The surface that the binder covered was a largely hydrophobic patch on a ribosomal protein/NADH dehydrogenase domain-containing protein from Umbelopsis. It spanned the target's N-terminal helix, a second helical stretch and the edge of a strand, with polar side chains around its rim.

The target sequence, possibly one domain of the full protein: MSTQKILSRLQSGLGAAKLSPNITKISVSLATKGKNECAGARHFIKEDLPGVQYNNPAVEYEIIKSPEAAVKPVLTVSFADQSTKTIDLARQQSSSICKQLLEIAA

The starting design, a 67-residue minibinder: MSRRERRRRDERQLRELTAHVIRLYGGPKTEEQRQMALKEITFDGMAIFDMSKARARRIAQEVIAEQ

Structure prediction before any mutation:
């Protein structure tokens, strides 16, 4: 993937959205090696999440990669009132993950 | 392409991406801004190029020091 394609995705991809100012942290955990059930989560991390970070730099971002294959892929969104919401990422396409993030972060 | 060559390419592309962002929005001017940039570049290395946190952070430190 060329640098120009990366920049275009940051600025205009599915993740190029402004999130609610109430969101303080986005954390993604997944297995370093795993079955295809993490493929959408890995695609989301690589293709969509950097655009979110680029467009929402005040939010804290964390990626937790575990060598344990049993680790379930999970997206956790933290809010200013210290509440959290979680999204199970297993066997989801990255576009569905991104849509769910935008719905809870609106 | 060998593992060593891929790692060099990924590092070069992370540096190129960071350079483009700096040209568009300006480089960090304060210590607080440098710490934010460190986190952002480290995240980009981990997310886009599948780097370890340690490797991405080291590259980010080098890029910031060059500013």
């Amino acid at each position: 993937m060329s640098t120009q394609k990366i920049l275009s995705r940051l600025q205009s991809g599915l993740g190029a959205a402004k999130l609610s100012p109430n969101i303080t942290k986005i954390s993604v955990s997944l297995a370093t090696k795993g079955k295809n059930e993490c493929a959408g989560a890995r695609h989301f991390i690589k293709e969509d999440l950097p655009g979110v970070q680029y467009n929402n730099p005040a939010v804290e971002y964390e990626i937790i990669k575990s060598p344990e294959a049993a680790v379930k892929p999970v997206l956790t969104v933290s809010f200013a009132d210290q509440s959290t919401k979680t999204i199970d990422l297993a066997r989801q396409q990255s576009s569905s993950i991104c849509k769910q993030l935008l719905e809870i972060a609106a | 392409m060998s593992r060593r060559e891929r790692r060099r390419r990924d590092e070069r592309q992370l540096r190129e991406l960071t350079a483009h962002v700096i040209r568009l929005y300006g480089g960090p001017k304060t210590e607080e801004q440098r710490q934010m940039a460190l986190k952002e570049i480290t995240f980009d290395g981990m997310a886009i190029f599948d780097m370890s946190k340690a490797r991405a952070r080291r590259i980010a430190q080098e890029v910031i020091a060059e500013q």

All structures here were predicted, and every outcome was computed from their interfaces rather than measured.

At the start, the binder's first helix lay against the target's Thr3, Ile6, Leu7 and Tyr54. Its second helix set Phe43 among the target's Leu49, Gln53, Tyr61 and Ile63, and Asp50, in the following loop, formed a salt bridge with the target's Lys65.

The first step changed tyrosine 25 to phenylalanine, and predicted affinity held level, so the starting design stayed. In the binder's first helix, the tyrosine had both packed against the target's Tyr54 and hydrogen-bonded to it. Phenylalanine kept only the packing, which suggested that the hydroxyl added little.

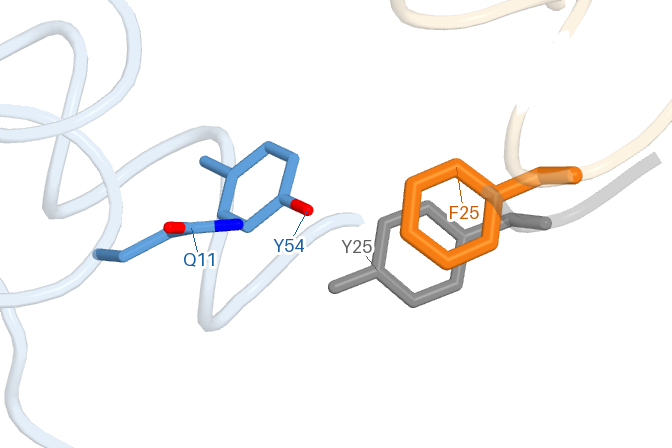
Tyrosine 25 to phenylalanine beside the target's Gln11 and Tyr54, with the old side chain in gray, the new one in orange and the target's residues in blue. Only one of the repeated predictions is pictured each time, with dashes for its possible hydrogen bonds; the description keeps to bonds found in a majority of the models.

With methionine 51 to phenylalanine, predicted affinity rose, giving a new best design so far. This loop methionine had only grazed the target's Lys65, and the phenylalanine made no lasting contact. Elsewhere, the binder's Glu40 gained packing on the target's Tyr54, while its Tyr25 lost hold of that ring and its Met46 eased off the target's Ile63. These shifts did not clearly explain the gain.

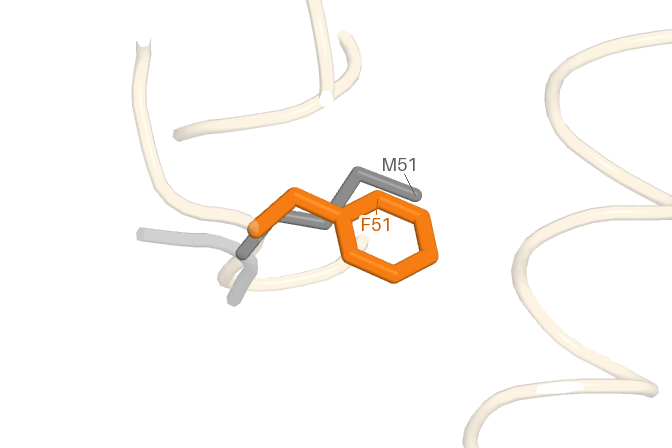
Methionine 51 to phenylalanine, with no target residue close enough to be drawn.

Mutating histidine 20 to glycine raised predicted affinity, and the mutation was kept. Histidine had rested on the target's Thr3 and Leu7, whereas glycine scarcely reached Leu7. Farther along the first helix, however, the binder's Leu24 now packed on the target's Gln11 and Tyr54, and its Tyr25 returned to Tyr54. Removing a bulky side chain may have let the helix settle more favorably.

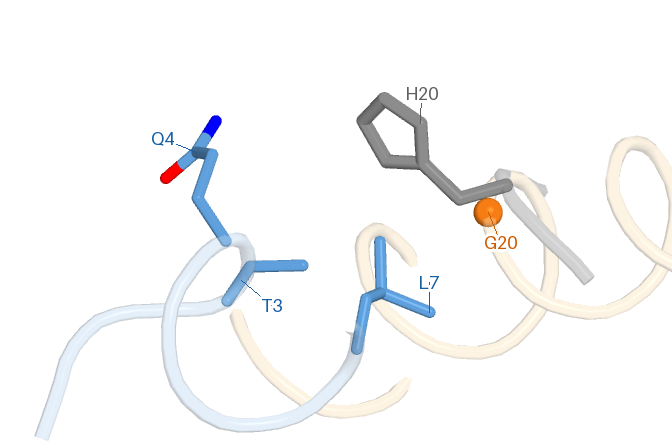
Histidine 20 to glycine near the target's Thr3, Gln4 and Leu7.

Next came leucine 24 to arginine, which lowered predicted affinity and was dropped. Arginine still lay against the target's Tyr54 and added a hydrogen bond to its backbone, but gave up leucine's packing on Gln11. The binder's Tyr25 also left Tyr54, and its Lys39 lost a hydrogen bond to the backbone of the target's Pro57. A compact hydrophobic residue apparently fitted better than a long, charged one.

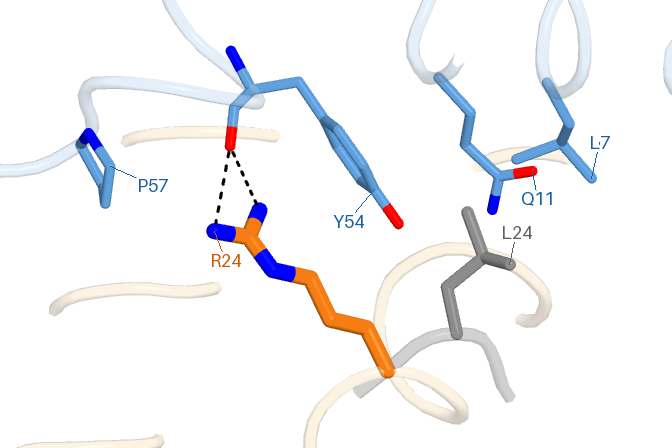
Leucine 24 to arginine among the target's Leu7, Gln11, Tyr54 and Pro57.

Predicted affinity fell when phenylalanine 49 went to leucine, so the phenylalanine stayed. At the end of the binder's second helix, the ring had just brushed the target's Ile6, and the smaller leucine made no steady contact. The ring's reach may have mattered, although so light a touch was a thin explanation.

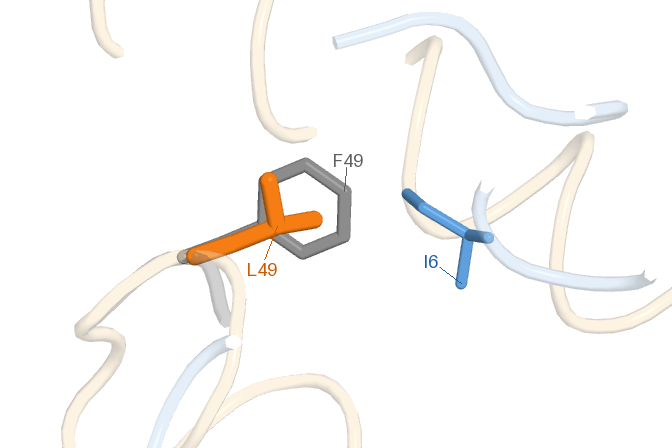
Phenylalanine 49 to leucine beside the target's Ile6.

The mutation of valine 21 to proline sent predicted affinity down sharply and was discarded. Valine had lightly touched the target's Leu7 and Leu10, and proline held neither. The binder's Leu24 and Tyr25 lost their packing around the target's Gln11 and Tyr54, and new contacts from the second helix did not compensate. Proline lacks the amide hydrogen needed within a helix, so it probably distorted the first one.

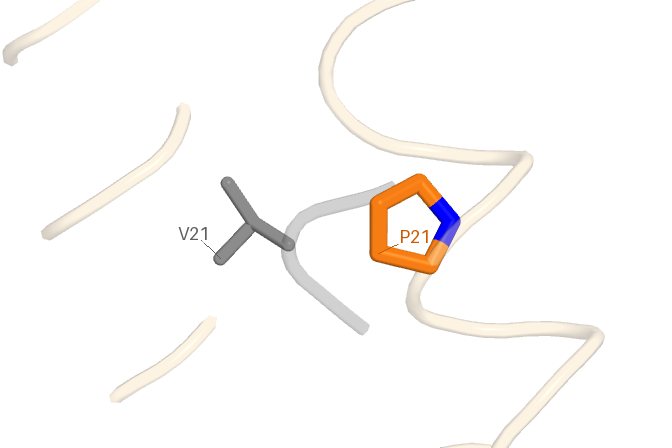
Valine 21 to proline, with the old binder laid onto the new pose and no target residue near enough to be drawn.

One step combined glutamate 16 to threonine, methionine 46 to glycine and alanine 47 to glutamine. Predicted affinity fell steeply, and none was kept. Previously, the binder's Glu16 had hydrogen-bonded to the target's Thr3, its Met46 had grazed Ile63 and its Ala47 had packed on Ile45. The variant could not be placed reliably on the target. A shortened polar side chain, a helix-loosening glycine or crowding at Ile45 could each have contributed.

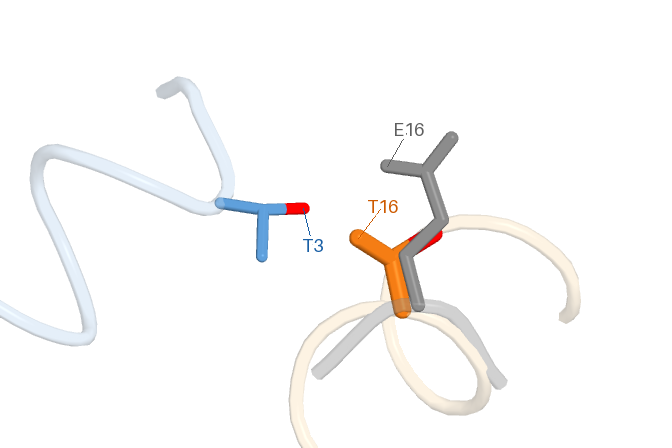
Glutamate 16 to threonine near the target's Thr3, with the variant laid onto the earlier design's pose.

Changing tyrosine 25 to methionine left predicted affinity about where it was, and tyrosine was retained. Methionine did not maintain the packing on the target's Tyr54, and the binder's Leu24 slipped off that ring too. These contacts seemed dispensable in this design.

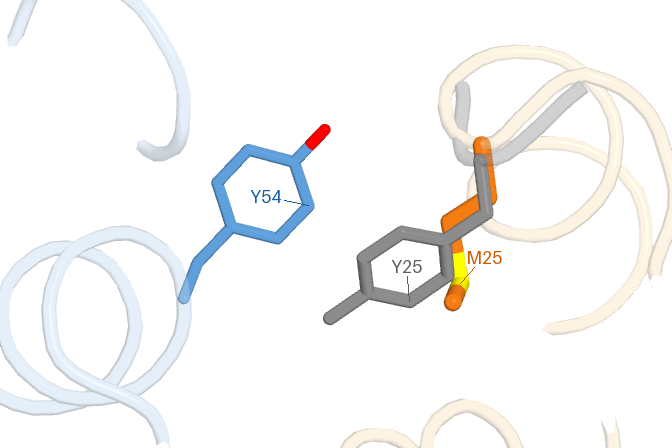
Tyrosine 25 to methionine beside the target's Tyr54.

With aspartate 44 to asparagine, predicted affinity rose, and this became the best design so far. Aspartate, in the second helix, had skimmed the target's Pro50 and Gln53, while asparagine skimmed only Pro50. The binder's Val21 replaced its Leu24 and Tyr25 against the target's Tyr54, and its Lys39 let go of the target's Pro57. The contacts gave no clear reason, but a neutral amide may have been easier to shield from water than a carboxylate.

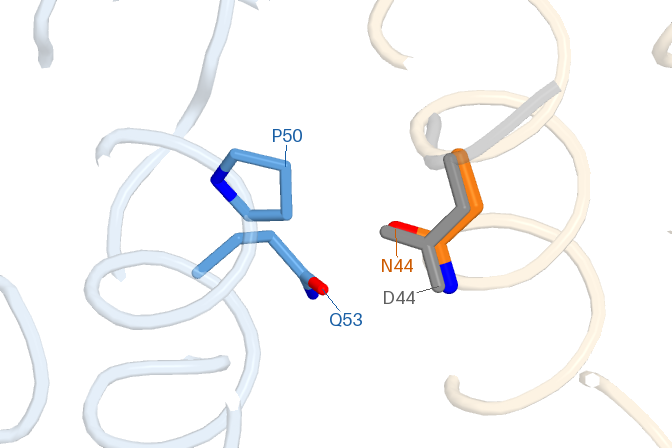
Aspartate 44 to asparagine near the target's Pro50 and Gln53.

Glutamate 16 to arginine, glutamate 40 to lysine and isoleucine 48 to phenylalanine together caused a large fall in predicted affinity and were set aside. Arginine lost the hydrogen bond to the target's Thr3, lysine packed on Gln53 as glutamate had, and phenylalanine added Lys46 to isoleucine's partners, Ile6 and Pro50. The binder's Leu24 left the target's Gln11, which its Tyr25 now hydrogen-bonded. Reversing charges next to a target rich in lysine may have hurt, but no mutation was isolated.

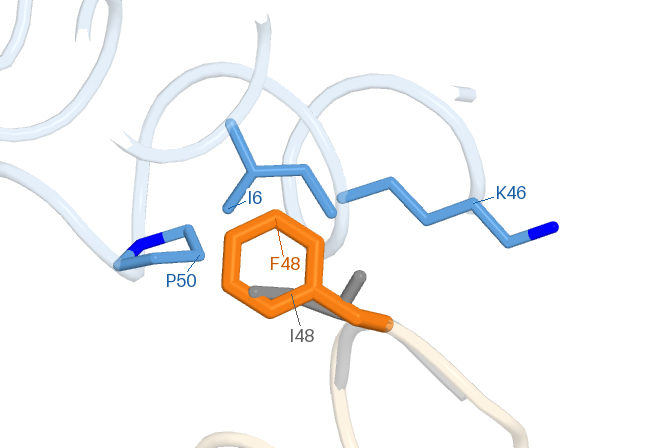
Isoleucine 48 to phenylalanine among the target's Ile6, Lys46 and Pro50.

The next step joined leucine 17 to phenylalanine, phenylalanine 43 to leucine and aspartate 50 to isoleucine. Predicted affinity plunged, leaving the best design so far unchanged. The binder's Leu17 had packed on the target's Thr3, Ile6 and Leu7, its Phe43 had filled the site lined by Leu49, Pro50, Gln53, Tyr61 and Ile63, and its Asp50 had paired with Lys65. No trustworthy pose emerged. Resizing two hydrophobic anchors while removing the salt bridge was plausibly too much, though the blame could not be divided.

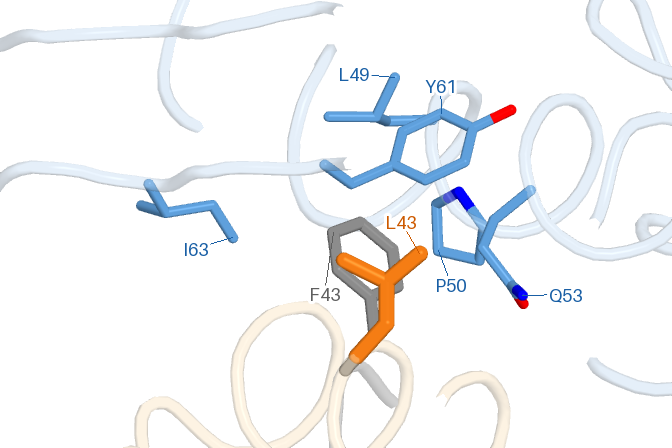
Phenylalanine 43 to leucine among the target's Leu49, Pro50, Gln53, Tyr61 and Ile63, with the variant laid onto the earlier design's pose.

For phenylalanine 49 to tyrosine, predicted affinity fell, and the mutation was not taken up. Tyrosine brushed the target's Thr3 as well as Ile6, but the binder's Phe43 lost its packing on the target's Pro50. The added hydroxyl may have nudged the second helix in this background.

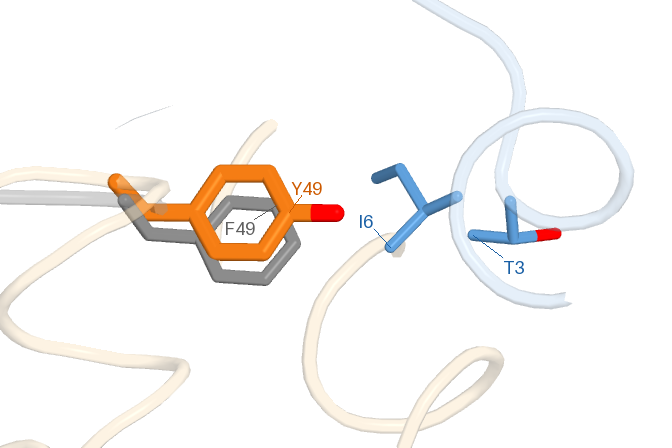
Phenylalanine 49 to tyrosine beside the target's Thr3 and Ile6.

Combining glutamate 32 to phenylalanine, glutamate 40 to threonine and phenylalanine 49 to tyrosine raised predicted affinity, and all three were carried forward. Position 32 had no steady target contact either way. Threonine traded glutamate's packing on the target's Gln53 for light touches on Gln53 and Tyr54, and Tyr49 again brushed the target's Thr3 and Ile6. The binder's Leu24 and Tyr25 took the target's Tyr54 back from Val21, and its Lys39 regained the hydrogen bond to the target's Pro57. Since Tyr49 alone had been unfavorable, the gain presumably depended on one or both companions.

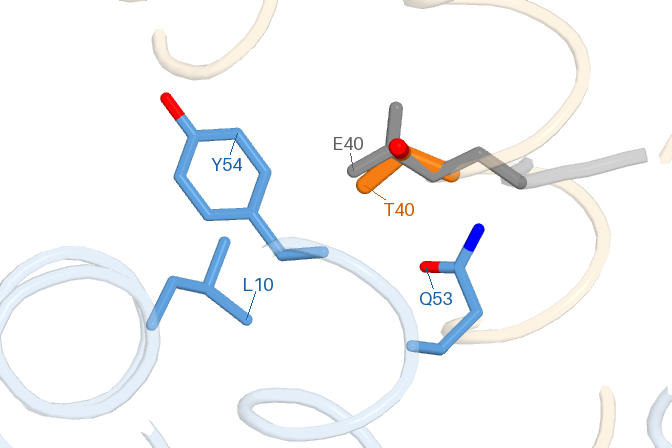
Glutamate 40 to threonine near the target's Leu10, Gln53 and Tyr54.

Reverting phenylalanine 51 to methionine made no real difference to predicted affinity, so phenylalanine remained. Neither residue held on to the target from this loop. Whatever had favored the ring earlier seemed to depend on the surrounding sequence.

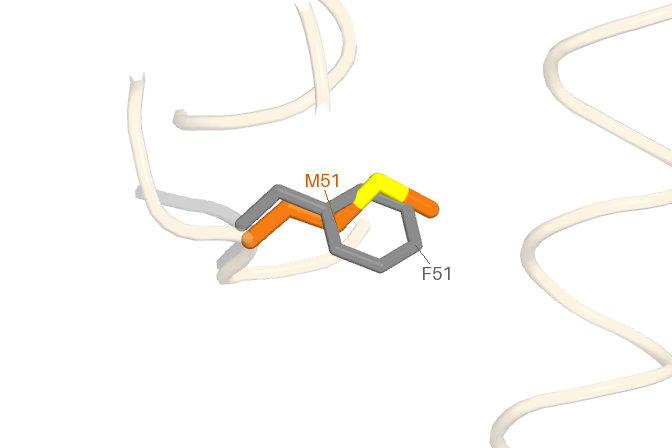
Phenylalanine 51 to methionine, with no target residue within drawing distance.

Predicted affinity stayed flat with aspartate 10 to asparagine, which was not adopted. In the binder's first helix, neither side chain engaged the target, and removing this charge appeared to matter little.

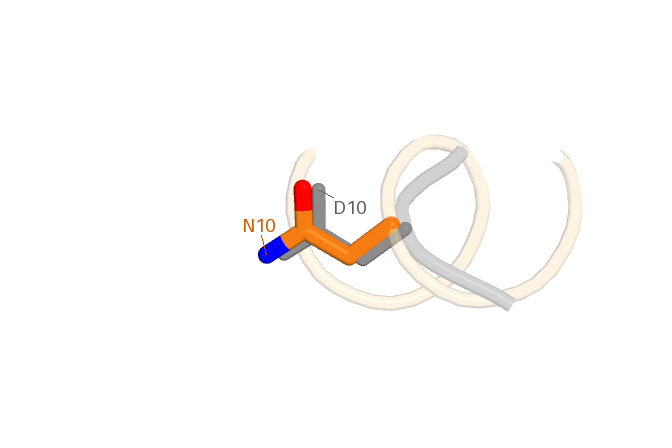
Aspartate 10 to asparagine, with no target residue close enough to appear.

When aspartate 10 to asparagine was joined by proline 28 to alanine and alanine 37 to isoleucine, predicted affinity rose, making a new best design so far. None of these positions contacted the target steadily before or after, so the contacts offered no explanation. Asn10 alone had been neutral, which pointed to the loop's Ala28, the second helix's Ile37 or the combination, perhaps acting through the binder's own fold.

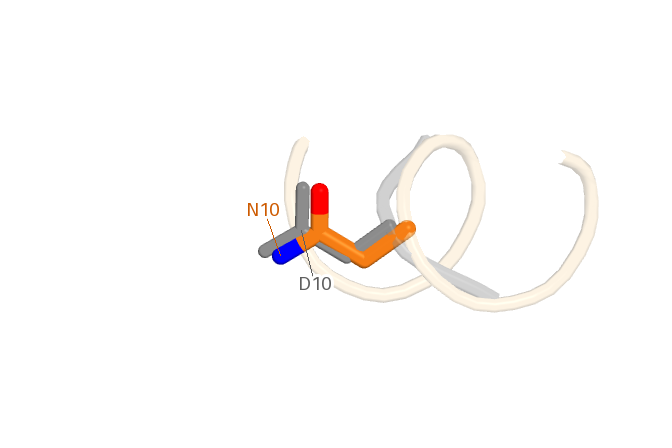
Aspartate 10 to asparagine, with no target residue near enough to be shown.

Taking tyrosine 49 to aspartate lowered predicted affinity, and tyrosine was kept. The light contact with the target's Ile6 vanished, the binder's Leu24 came off the target's Leu7, and its Ile48 came off the target's Pro50. A short, charged side chain was probably a poor neighbor for this hydrophobic patch.

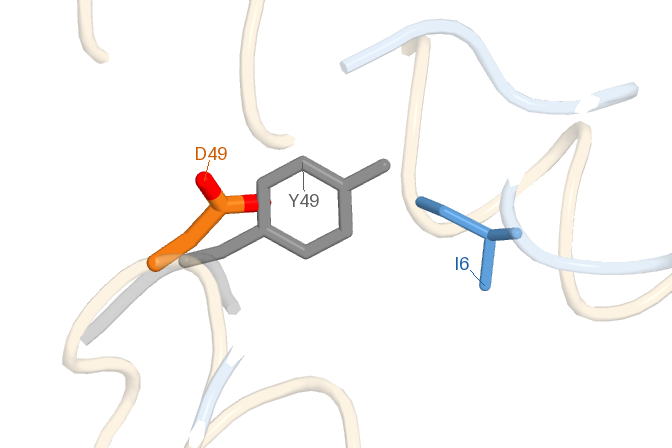
Tyrosine 49 to aspartate beside the target's Ile6.

In this background, tyrosine 25 to phenylalanine left predicted affinity essentially unchanged and was not retained. Both rings packed on the target's Tyr54, again suggesting that the hydroxyl was optional.

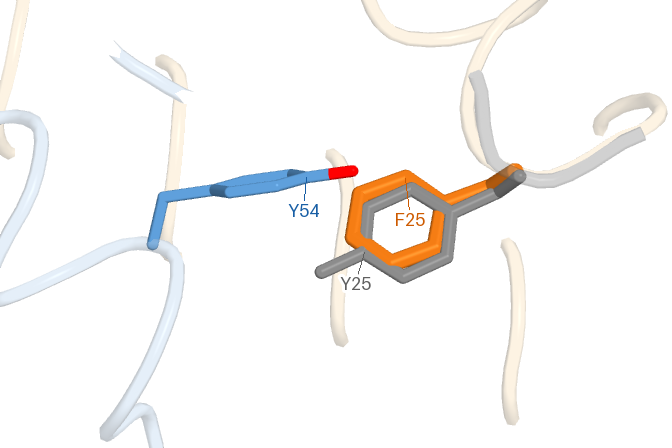
Tyrosine 25 to phenylalanine against the target's Tyr54.

The best design overall was the one reached by adding Asn10, Ala28 and Ile37, and it also carried Gly20, Phe32, Thr40, Asn44, Tyr49 and Phe51. Its predicted affinity was far above that of the starting design, and its interface was modelled with confidence.

Its sequence: MSRRERRRRNERQLRELTAGVIRLYGGAKTEFQRQMILKTITFNGMAIYDFSKARARRIAQEVIAEQ

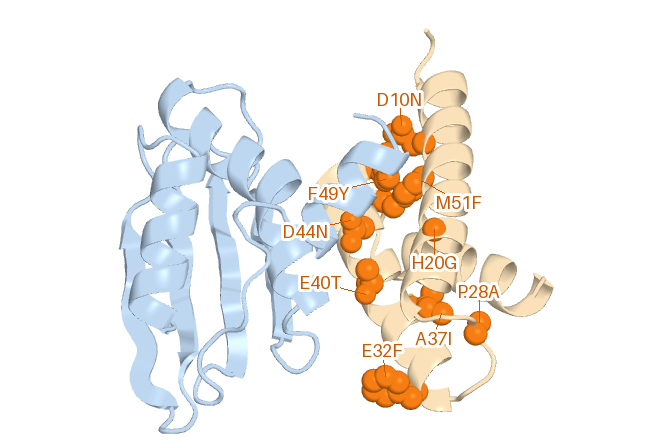
The whole final complex, with the target in pale blue, the binder in pale orange and the side chains that differ from the start as orange spheres.

For this target, the predictions favored a hydrophobic center with polar contacts at the edges. In the binder's first helix, Leu17 covered the target's Thr3, Ile6 and Leu7, and Leu24 reached Leu7, Gln11 and Tyr54. In the second, the aromatic Phe43 sat between the target's helix and strand, the small Ala47 met the target's Ile45, Ile48 lay on Ile6 and Pro50, and Met36 rested on Pro57. Around them, the binder's Glu16 hydrogen-bonded to the target's Thr3, its Lys39 to the backbone of Pro57, and its Asp50 paired with Lys65. Positions 16, 17, 43, 47, 48 and 50 were changed only in groups, all with large predicted losses, so their individual needs remained inferences.

The predictions also favored glycine over histidine at binder position 20, a neutral amide at 44 and an aromatic ring at 49, where the choice of ring depended on the background. Position 25 was tolerant. They argued against proline at 21, arginine at 24, and leucine or aspartate at 49.